Interviewer: The target is the starvation-inducible DNA-binding protein from an unclassified Rhizobium, and the binder is a nanobody. What is this protein, and what does it look like? Its sequence, which may be one domain of the whole, is: MEEVWPEPKRITSGKKSTRLKVVETRNVAAALTGLIADFFALYLKTKNFRWHVSGSHFREYHLLLDEQSAQILAAVEPMAARVRKLGATTLRSVGHVARLQRLLDNDQHYLEPRQMIAELLDDNRQIVDLLREAYELCNDNGDFVSLNLISDFTDDAEGRAWVLLSITQDENDE
The starting nanobody is: QVQLQESGGGLVQAGGSLRLSCAASGSLDDDYMMGWYRQAPGKQREFVAISVDDYIDVAGSVKGRFTISRDNAKNTVYLQMNSLEPEDTAVYYCNVRQGLESYWGQGTQVTVSA

Backbone model:
Amino acid sequence: MEEVWPEPKRITSGKKSTRLKVVETRNVAAALTGLIADFFALYLKTKNFRWHVSGSHFREYHLLLDEQSAQILAAVEPMAARVRKLGATTLRSVGHVARLQRLLDNDQHYLEPRQMIAELLDDNRQIVDLLREAYELCNDNGDFVSLNLISDFTDDAEGRAWVLLSITQDENDE
Amino acid sequence: QVQLQESGGGLVQAGGSLRLSCAASGSLDDDYMMGWYRQAPGKQREFVAISVDDYIDVAGSVKGRFTISRDNAKNTVYLQMNSLEPEDTAVYYCNVRQGLESYWGQGTQVTVSA
């Protein structure tokens, strides 16, 4: 009686791996989570500068920074929800924010209002660059829903930078 | 509590390459971040590259030219800088973050001549 050997398991490799789609989805979720960390950091810095601004332009800066901080914070929930819809988890703590944020904190005791505005301008420009990198990632992965979200936040950040830039050019009007 | 030792900077002609390294020692958590920032004269310190867990990223302005890598056995992060341009001239800082603590290296001058 002849023995029957089980056939070797056929290895399907490399040609149409769903691993690439899983990795690409994880990469989009990771990019969004990094952005959430940066948005939290920028939110807090914008609030810090709002709380500590003084001088002849106090009321206008106090109001502007309130408006910009609110816009920044409003982006966090849609991004976090998107990460969850992609099947991933996101930030869990202040320490996690501190490890992932790419923007830098500013704990200096004294800043002139002009220095505050200039720093926020640079930070918002860096946020625009980070959003554009995430946009490219979403586009490359066919994640048009995340791409649409990022497009809206990019326009917001460019608007914030434009207002801040206009203020820094105030001294040149004379 | 965490000490950083940076090396690898210097003067290089445009188109050249440099490799920076930063070794961390002391009390390190399982999930600490290592990364690189740079500061040109008169500018704010800006993000260059980050490595935390399996996640890495580099700034868009250096993407394709700079590569970050990490040797967890040595607690060392590397920045390979290729195709250097004069605009890359800056002091490069190693940064390590864990919990709520942030540690900075002393800075390494990189100068790219035309």

Designer: It belongs to a family that protects bacterial DNA during starvation. Every structure here, and every gain or loss in binding, is a computer's prediction, not a laboratory measurement. Residues are numbered straight along each chain, so nanobody positions may differ from standard antibody schemes.

Interviewer: Where does the nanobody sit?

Designer: On a surface made of helices and a short loop. The target's Val94 to Leu104 form the centre, with Arg99 and Arg102 prominent. To the sides lie Arg26, Ala30, Ala31 and Gly34, and an acidic group including Glu119, Asp122, Glu133 and Glu136. The site therefore offers positive charge, negative charge and small greasy patches.

Interviewer: What does the starting nanobody do there?

Designer: In CDR1, Asp31 forms a salt bridge with the target's Arg99, and Met33 rests on the same arginine. In CDR2, Ile50 and Val52 cover Leu100, Tyr55 lies on Ala30, and Asp57 pairs with Arg102. In CDR3, Arg97 hydrogen-bonds to the target's backbone at Ala98 and Gln101, while Leu100 meets Val94. The framework helps too: Tyr37, Arg45, Phe47 and Trp104 line Arg102 and Leu104, Gln44 reaches Asp122, and Lys63 pairs with Glu133.

Interviewer: The first design carries one mutation in CDR3, p.Arg97Glu. How does it fare?

Designer: It is far inferior by the score, so the starting nanobody remains the current lead. Arg97 holds the target's backbone at Ala98 and Gln101 and lies against Gln101. With glutamate, the model gives no pose that can be trusted, so no new contacts can be read. Probably a shorter side chain of opposite charge cannot replace arginine's bonds.

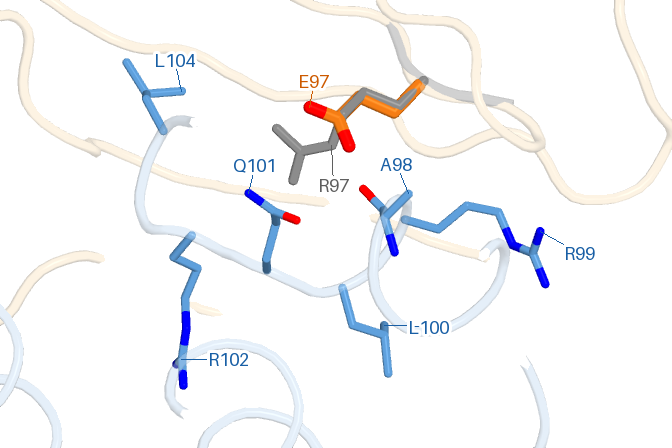
The p.Arg97Glu mutation (old side chain gray, new one orange) laid onto the earlier pose, near the target's Ala98, Arg99 and Gln101 (blue). Only one of the repeated predictions is pictured each time, with dashes for its possible hydrogen bonds; a bond that most other predictions lack is treated as absent in the text.

Interviewer: Now CDR2, with p.Asp57Asn alone. What does losing that charge do?

Designer: Predicted affinity stays about level, and the current lead is kept. Asp57 has a salt bridge with the target's Arg102; Asn57 keeps a hydrogen bond to it. Elsewhere, Asp31's backbone gains a hydrogen bond to Arg99, while Gln44 loses its own to Asp122. Presumably a polar group is enough to satisfy Arg102 here.

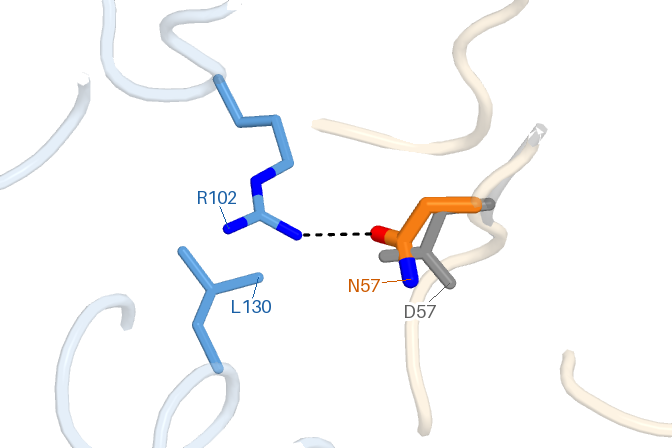
The p.Asp57Asn mutation beside the target's Arg102 and Leu130.

Interviewer: The following design combines p.Val52Ile and p.Tyr55Val in CDR2 with p.Arg97His in CDR3.

Designer: Together they are expected to hurt binding badly, and the lead does not change. Val52 covers the target's Leu100, Tyr55 covers Ala30, and Arg97 holds the backbone of Ala98 and Gln101. The model cannot settle on a placement for the triple mutant. Histidine is shorter than arginine and may fail to keep those bonds, but the three changes cannot be separated.

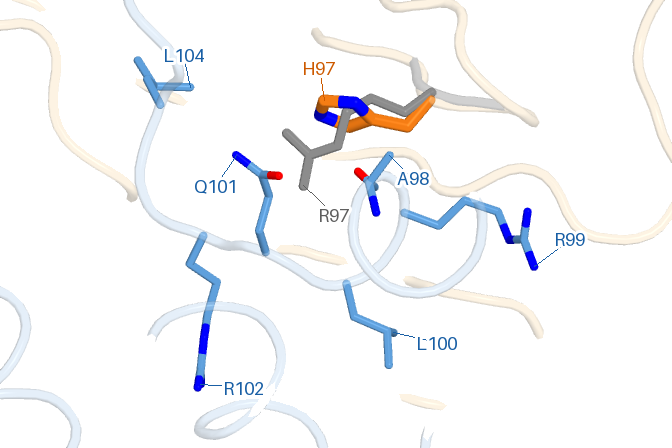
The p.Arg97His mutation laid onto the earlier pose, near the target's Ala98, Arg99 and Gln101.

Interviewer: Next is p.Asp31Ser in CDR1, which swaps an acid for a small polar residue opposite Arg99.

Designer: This mutation is predicted to boost binding, and the design becomes the current lead. That is surprising, because Asp31's salt bridge with the target's Arg99 disappears and Ser31 only grazes that residue. Gln44 also loses its hydrogen bond to Asp122. In return, Val52 now rests on Arg99 as well as Leu100. The contacts don't fully explain the gain; they suggest only that this salt bridge is dispensable.

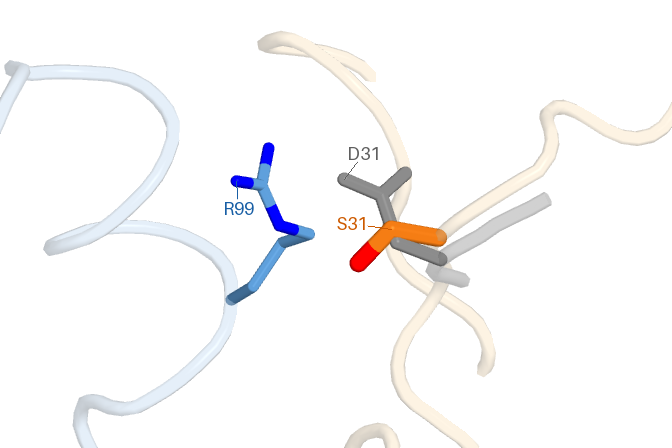
The p.Asp31Ser mutation beside the target's Arg99.

Interviewer: With Ser31 in place, a design brings in p.Ser31Asn, p.Ile50Thr and p.Arg97Thr. What happens?

Designer: Predicted affinity falls steeply, and the Ser31 design stays in front. In the lead, Ile50 packs against the target's Leu100 and Arg102, and Arg97 bonds to the backbone of Ala98 and Gln101. The triple mutant has no dependable pose. Threonine is less greasy than isoleucine and much shorter than arginine, so either swap could plausibly cost contacts; which one matters remains open.

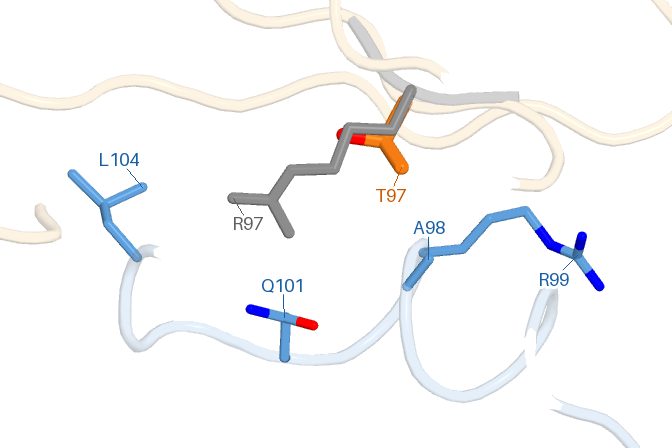
The p.Arg97Thr mutation laid onto the earlier pose, near the target's Ala98, Arg99, Gln101 and Leu104.

Interviewer: Another triple: p.Tyr55Ile in CDR2, with p.Gly99Asn and p.Leu100Arg in CDR3.

Designer: It is inferior by a wide margin, so the lead holds. Ile55 still covers the target's Ala30, as Tyr55 does. At position 99, both glycine and asparagine make only glancing contact. The clearer loss is at position 100, where leucine packs on Val94 but arginine merely brushes Val94 and Gly95. Val52 also leaves Arg99. A charged side chain probably suits that greasy spot poorly, though the blame cannot be assigned to one mutation.

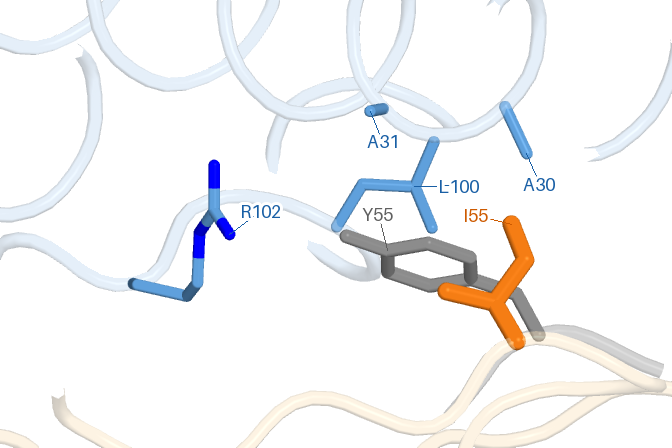
The p.Tyr55Ile mutation near the target's Ala30, Ala31, Leu100 and Arg102.

Interviewer: Back to a single mutation, p.Arg97Lys, which keeps the positive charge.

Designer: On its own it is expected to hurt, and the lead is unchanged. Arg97 bonds to the target's backbone at both Ala98 and Gln101, whereas Lys97 keeps only the Ala98 bond. Val52 also loses its contact with Arg99. The likely cost is that missing second bond.

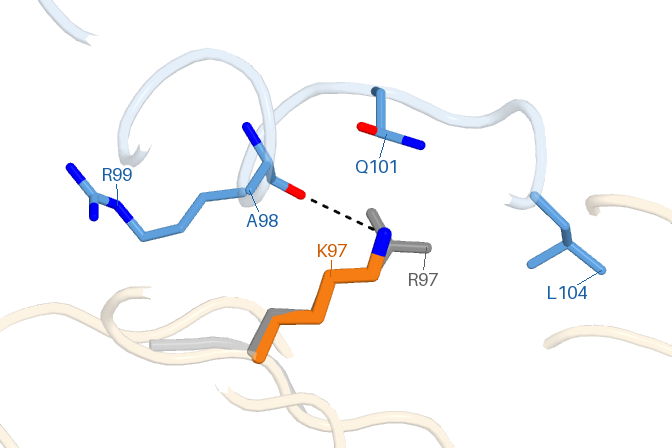
The p.Arg97Lys mutation near the target's Ala98, Arg99, Gln101 and Leu104.

Interviewer: Then p.Tyr32Glu in CDR1, p.Val52Tyr in CDR2 and p.Arg97Ser in CDR3, all at once.

Designer: The set is predicted to diminish binding severely, and the lead survives. Tyr32 only skims the target's Arg99, so little is at stake there. Val52 packs on Arg99 and Leu100, and Arg97 makes its two backbone bonds. No reliable pose emerges for the mutant. Serine is too short to stand in for arginine, which may contribute, but the data don't isolate it.

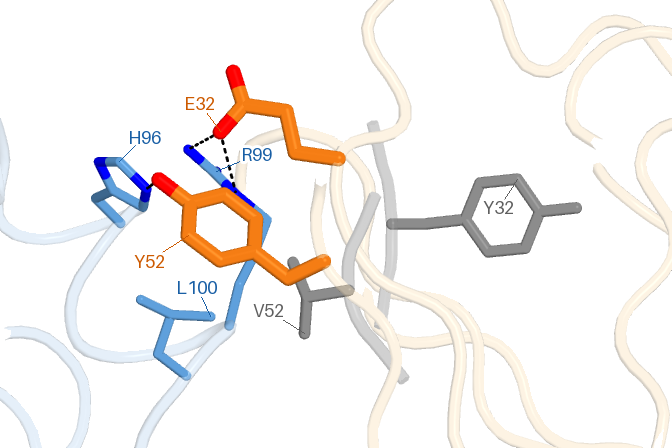
The p.Val52Tyr and p.Tyr32Glu mutations near the target's His96, Arg99 and Leu100.

Interviewer: Here p.Arg97Lys returns, now joined by p.Tyr55Leu and p.Asp57Ser in CDR2.

Designer: This combination is superior by the score and takes over as the current lead. Lys97 now bonds to the target's backbone at both Ala98 and Gln101 and packs on Arg99. Ser57 gives up Asp57's salt bridge but hydrogen-bonds to both Arg102 and Glu133. Leu55 touches Ala30 and its neighbours only lightly.

Interviewer: Does anything move elsewhere?

Designer: Yes. Val58's backbone bonds to Glu133, Lys63 pairs with Glu136, and Leu100 adds Gly95, while Gln44, Ile50 and Val52 each lose a contact. One inference is that small, neutral Ser57 can serve both a basic and an acidic neighbour. The gain belongs to the set, since lysine alone does worse in the earlier setting.

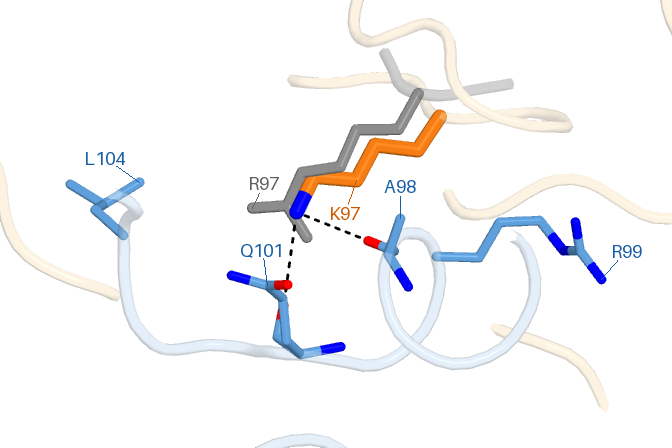
The p.Arg97Lys mutation, in the design with Leu55 and Ser57, near the target's Ala98, Arg99, Gln101 and Leu104.

Interviewer: On that lead, a design adds p.Ser31Leu, p.Val52Ile and p.Gly99Phe.

Designer: Predicted affinity drops sharply, and the lead is retained. Ser31 has no lasting contact with the target, Val52 covers Leu100, and Gly99 lightly touches Gly95 and Arg99. The mutant's position cannot be modelled with confidence. Phenylalanine is far bulkier than glycine and may crowd that close spot, but the other two changes could matter as well.

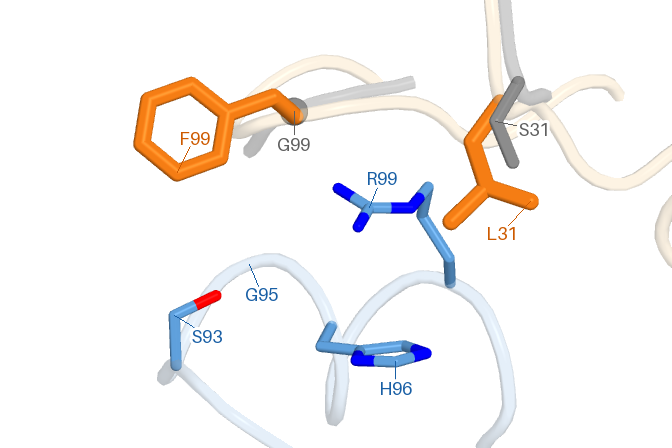
The p.Gly99Phe and p.Ser31Leu mutations laid onto the earlier pose, near the target's Ser93, Gly95, His96 and Arg99.

Interviewer: What about p.Asp53Thr and p.Ser57Arg in CDR2, together with p.Gly99Pro in CDR3?

Designer: They are expected to do great harm, so nothing is carried forward. Asp53 has no steady partner, but Ser57 bonds to the target's Arg102 and Glu133, and Gly99 sits close to Gly95 and Arg99. The model finds no convincing pose. Arg57 would bring positive charge next to Arg102, a plausible source of repulsion, though not a proven one.

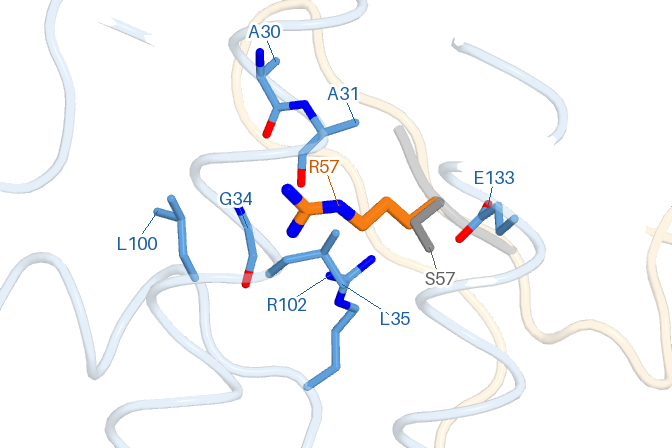
The p.Ser57Arg mutation laid onto the earlier pose, near the target's Ala30, Leu100, Arg102 and Glu133.

Interviewer: The next set restores the original acid with p.Ser31Asp, and adds p.Met33Glu and p.Leu55Gln.

Designer: By the score it is much inferior, and the lead stands. Ser31 has no steady contact to lose. Met33 lightly touches the target's Arg99, and Leu55 does the same around Ala30, Ala31, Gly34 and Arg102. The mutant has no pose worth reading. Polar glutamine may fit the alanine patch less well than leucine, but the mutations are not tested apart.

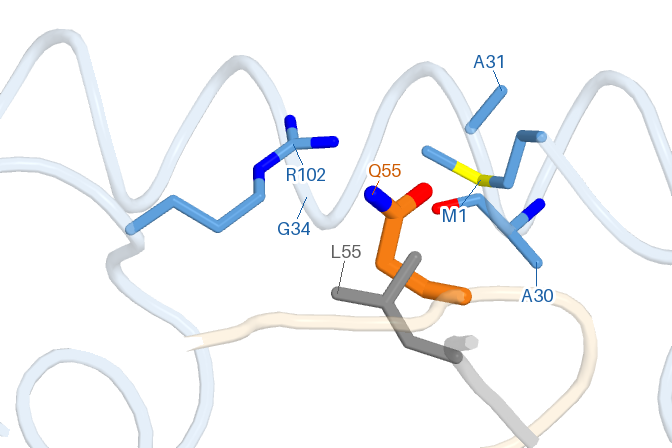
The p.Leu55Gln mutation near the target's Met1, Ala30, Ala31, Gly34 and Arg102.

Interviewer: Now p.Leu28Ile in CDR1, with p.Asp54Glu and p.Val58Tyr in CDR2.

Designer: This trio is predicted to weaken binding, and the lead keeps its place. The mutated positions themselves hardly change: residue 28 stays without a steady contact, residue 54 still brushes the target's Arg26 and Ala30, and residue 58 keeps its backbone bond to Glu133. The visible loss is Leu100's packing on Val94. Why these mutations would cause that, the contacts don't say.

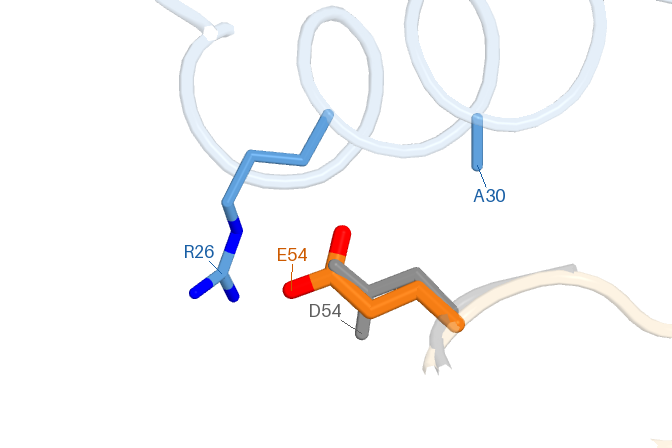
The p.Asp54Glu mutation near the target's Arg26 and Ala30.

Interviewer: A single mutation in CDR2, p.Asp53Glu, keeps the charge but lengthens the side chain.

Designer: It is expected to help, and the design becomes the current lead. Asp53 has no steady contact, whereas Glu53 hydrogen-bonds to the target's His96 and packs against it. The extra length probably lets the acid reach the histidine.

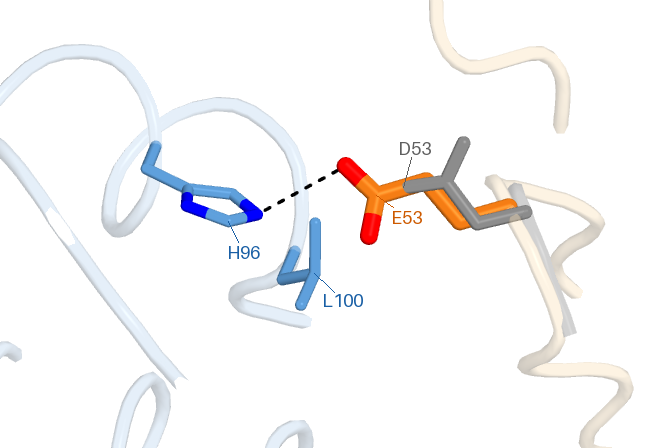
The p.Asp53Glu mutation near the target's His96 and Leu100.

Interviewer: With Glu53 in place, a design takes p.Asp54Pro, p.Lys97Tyr and p.Gln98Pro.

Designer: Predicted binding suffers heavily, and the Glu53 design stays ahead. In that lead, Asp54 forms a salt bridge with the target's Arg26, Lys97 bonds to Ala98's backbone and packs on Arg99, and Gln98 just touches Arg99. The triple mutant's pose is unreliable. Proline has no charge with which to pair with Arg26, one likely cost among several possible ones.

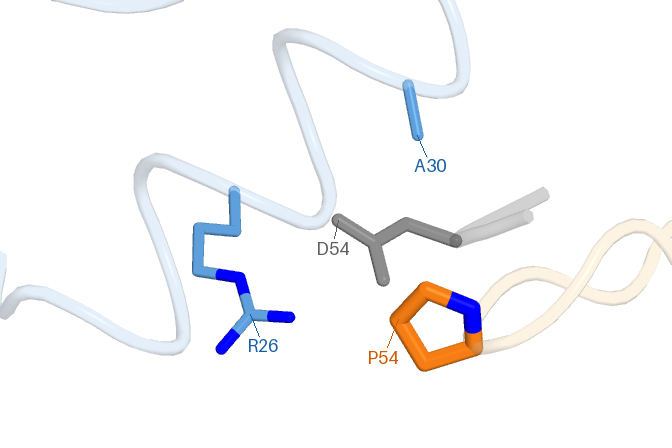
The p.Asp54Pro mutation laid onto the earlier pose, near the target's Arg26 and Ala30.

Interviewer: And p.Leu100Glu by itself, in CDR3?

Designer: It scores roughly even with the lead, which is therefore kept. Leu100 packs on the target's Val94 and Gly95, while Glu100 only brushes Gly95. Meanwhile Gly99's backbone gains a hydrogen bond to Arg99. That new bond may offset the lost greasy contact.

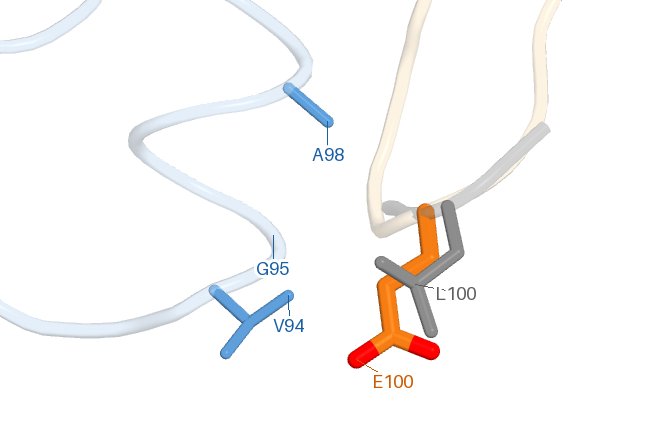
The p.Leu100Glu mutation near the target's Val94, Gly95 and Ala98.

Interviewer: Which design ends up best overall?

Designer: The Glu53 design, which is far superior to the starting nanobody by the score. It carries p.Asp31Ser, p.Asp53Glu, p.Tyr55Leu, p.Asp57Ser and p.Arg97Lys, and its modelled interface is confident. Whether it binds in reality is unknown. Its sequence is: QVQLQESGGGLVQAGGSLRLSCAASGSLDDSYMMGWYRQAPGKQREFVAISVEDLISVAGSVKGRFTISRDNAKNTVYLQMNSLEPEDTAVYYCNVKQGLESYWGQGTQVTVSA

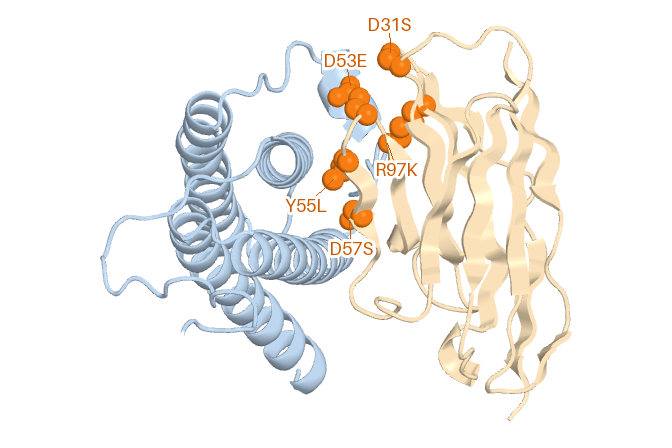
The whole final complex, target pale blue and nanobody pale orange, with the side chains that differ from the start as orange spheres.

Interviewer: So what does this target want from a binder?

Designer: At position 97, the predictions favor a long, positive side chain that holds the backbone around Ala98. Arginine works in the early designs, and lysine works alongside Leu55 and Ser57. Glutamate fails alone; histidine, threonine, serine and tyrosine appear only in failing sets.

Interviewer: And in CDR2?

Designer: Glu53 for His96 has the clearest support, since it is tested alone. Asp54 suits Arg26, and a small polar residue at 57 can serve Arg102 and Glu133. Greasy residues at 50, 52 and 55 match Leu100 and the alanine patch, though not every greasy swap succeeds, and those swaps are never tested singly.

Interviewer: What about the rest?

Designer: Position 31 does not need its acid, and serine is the better choice there. Leucine at 100 fits Val94 and Gly95, but glutamate is tolerated. Keeping Gly99 looks prudent, because every replacement sits in a failing set. The framework's Tyr37, Arg45, Phe47 and Trp104 support the contact with Arg102 and Leu104, and Lys63 pairs with Glu136, but none of these is varied. Above all, the predictions advise against losing the grip of residue 97, or changing several contact residues at once.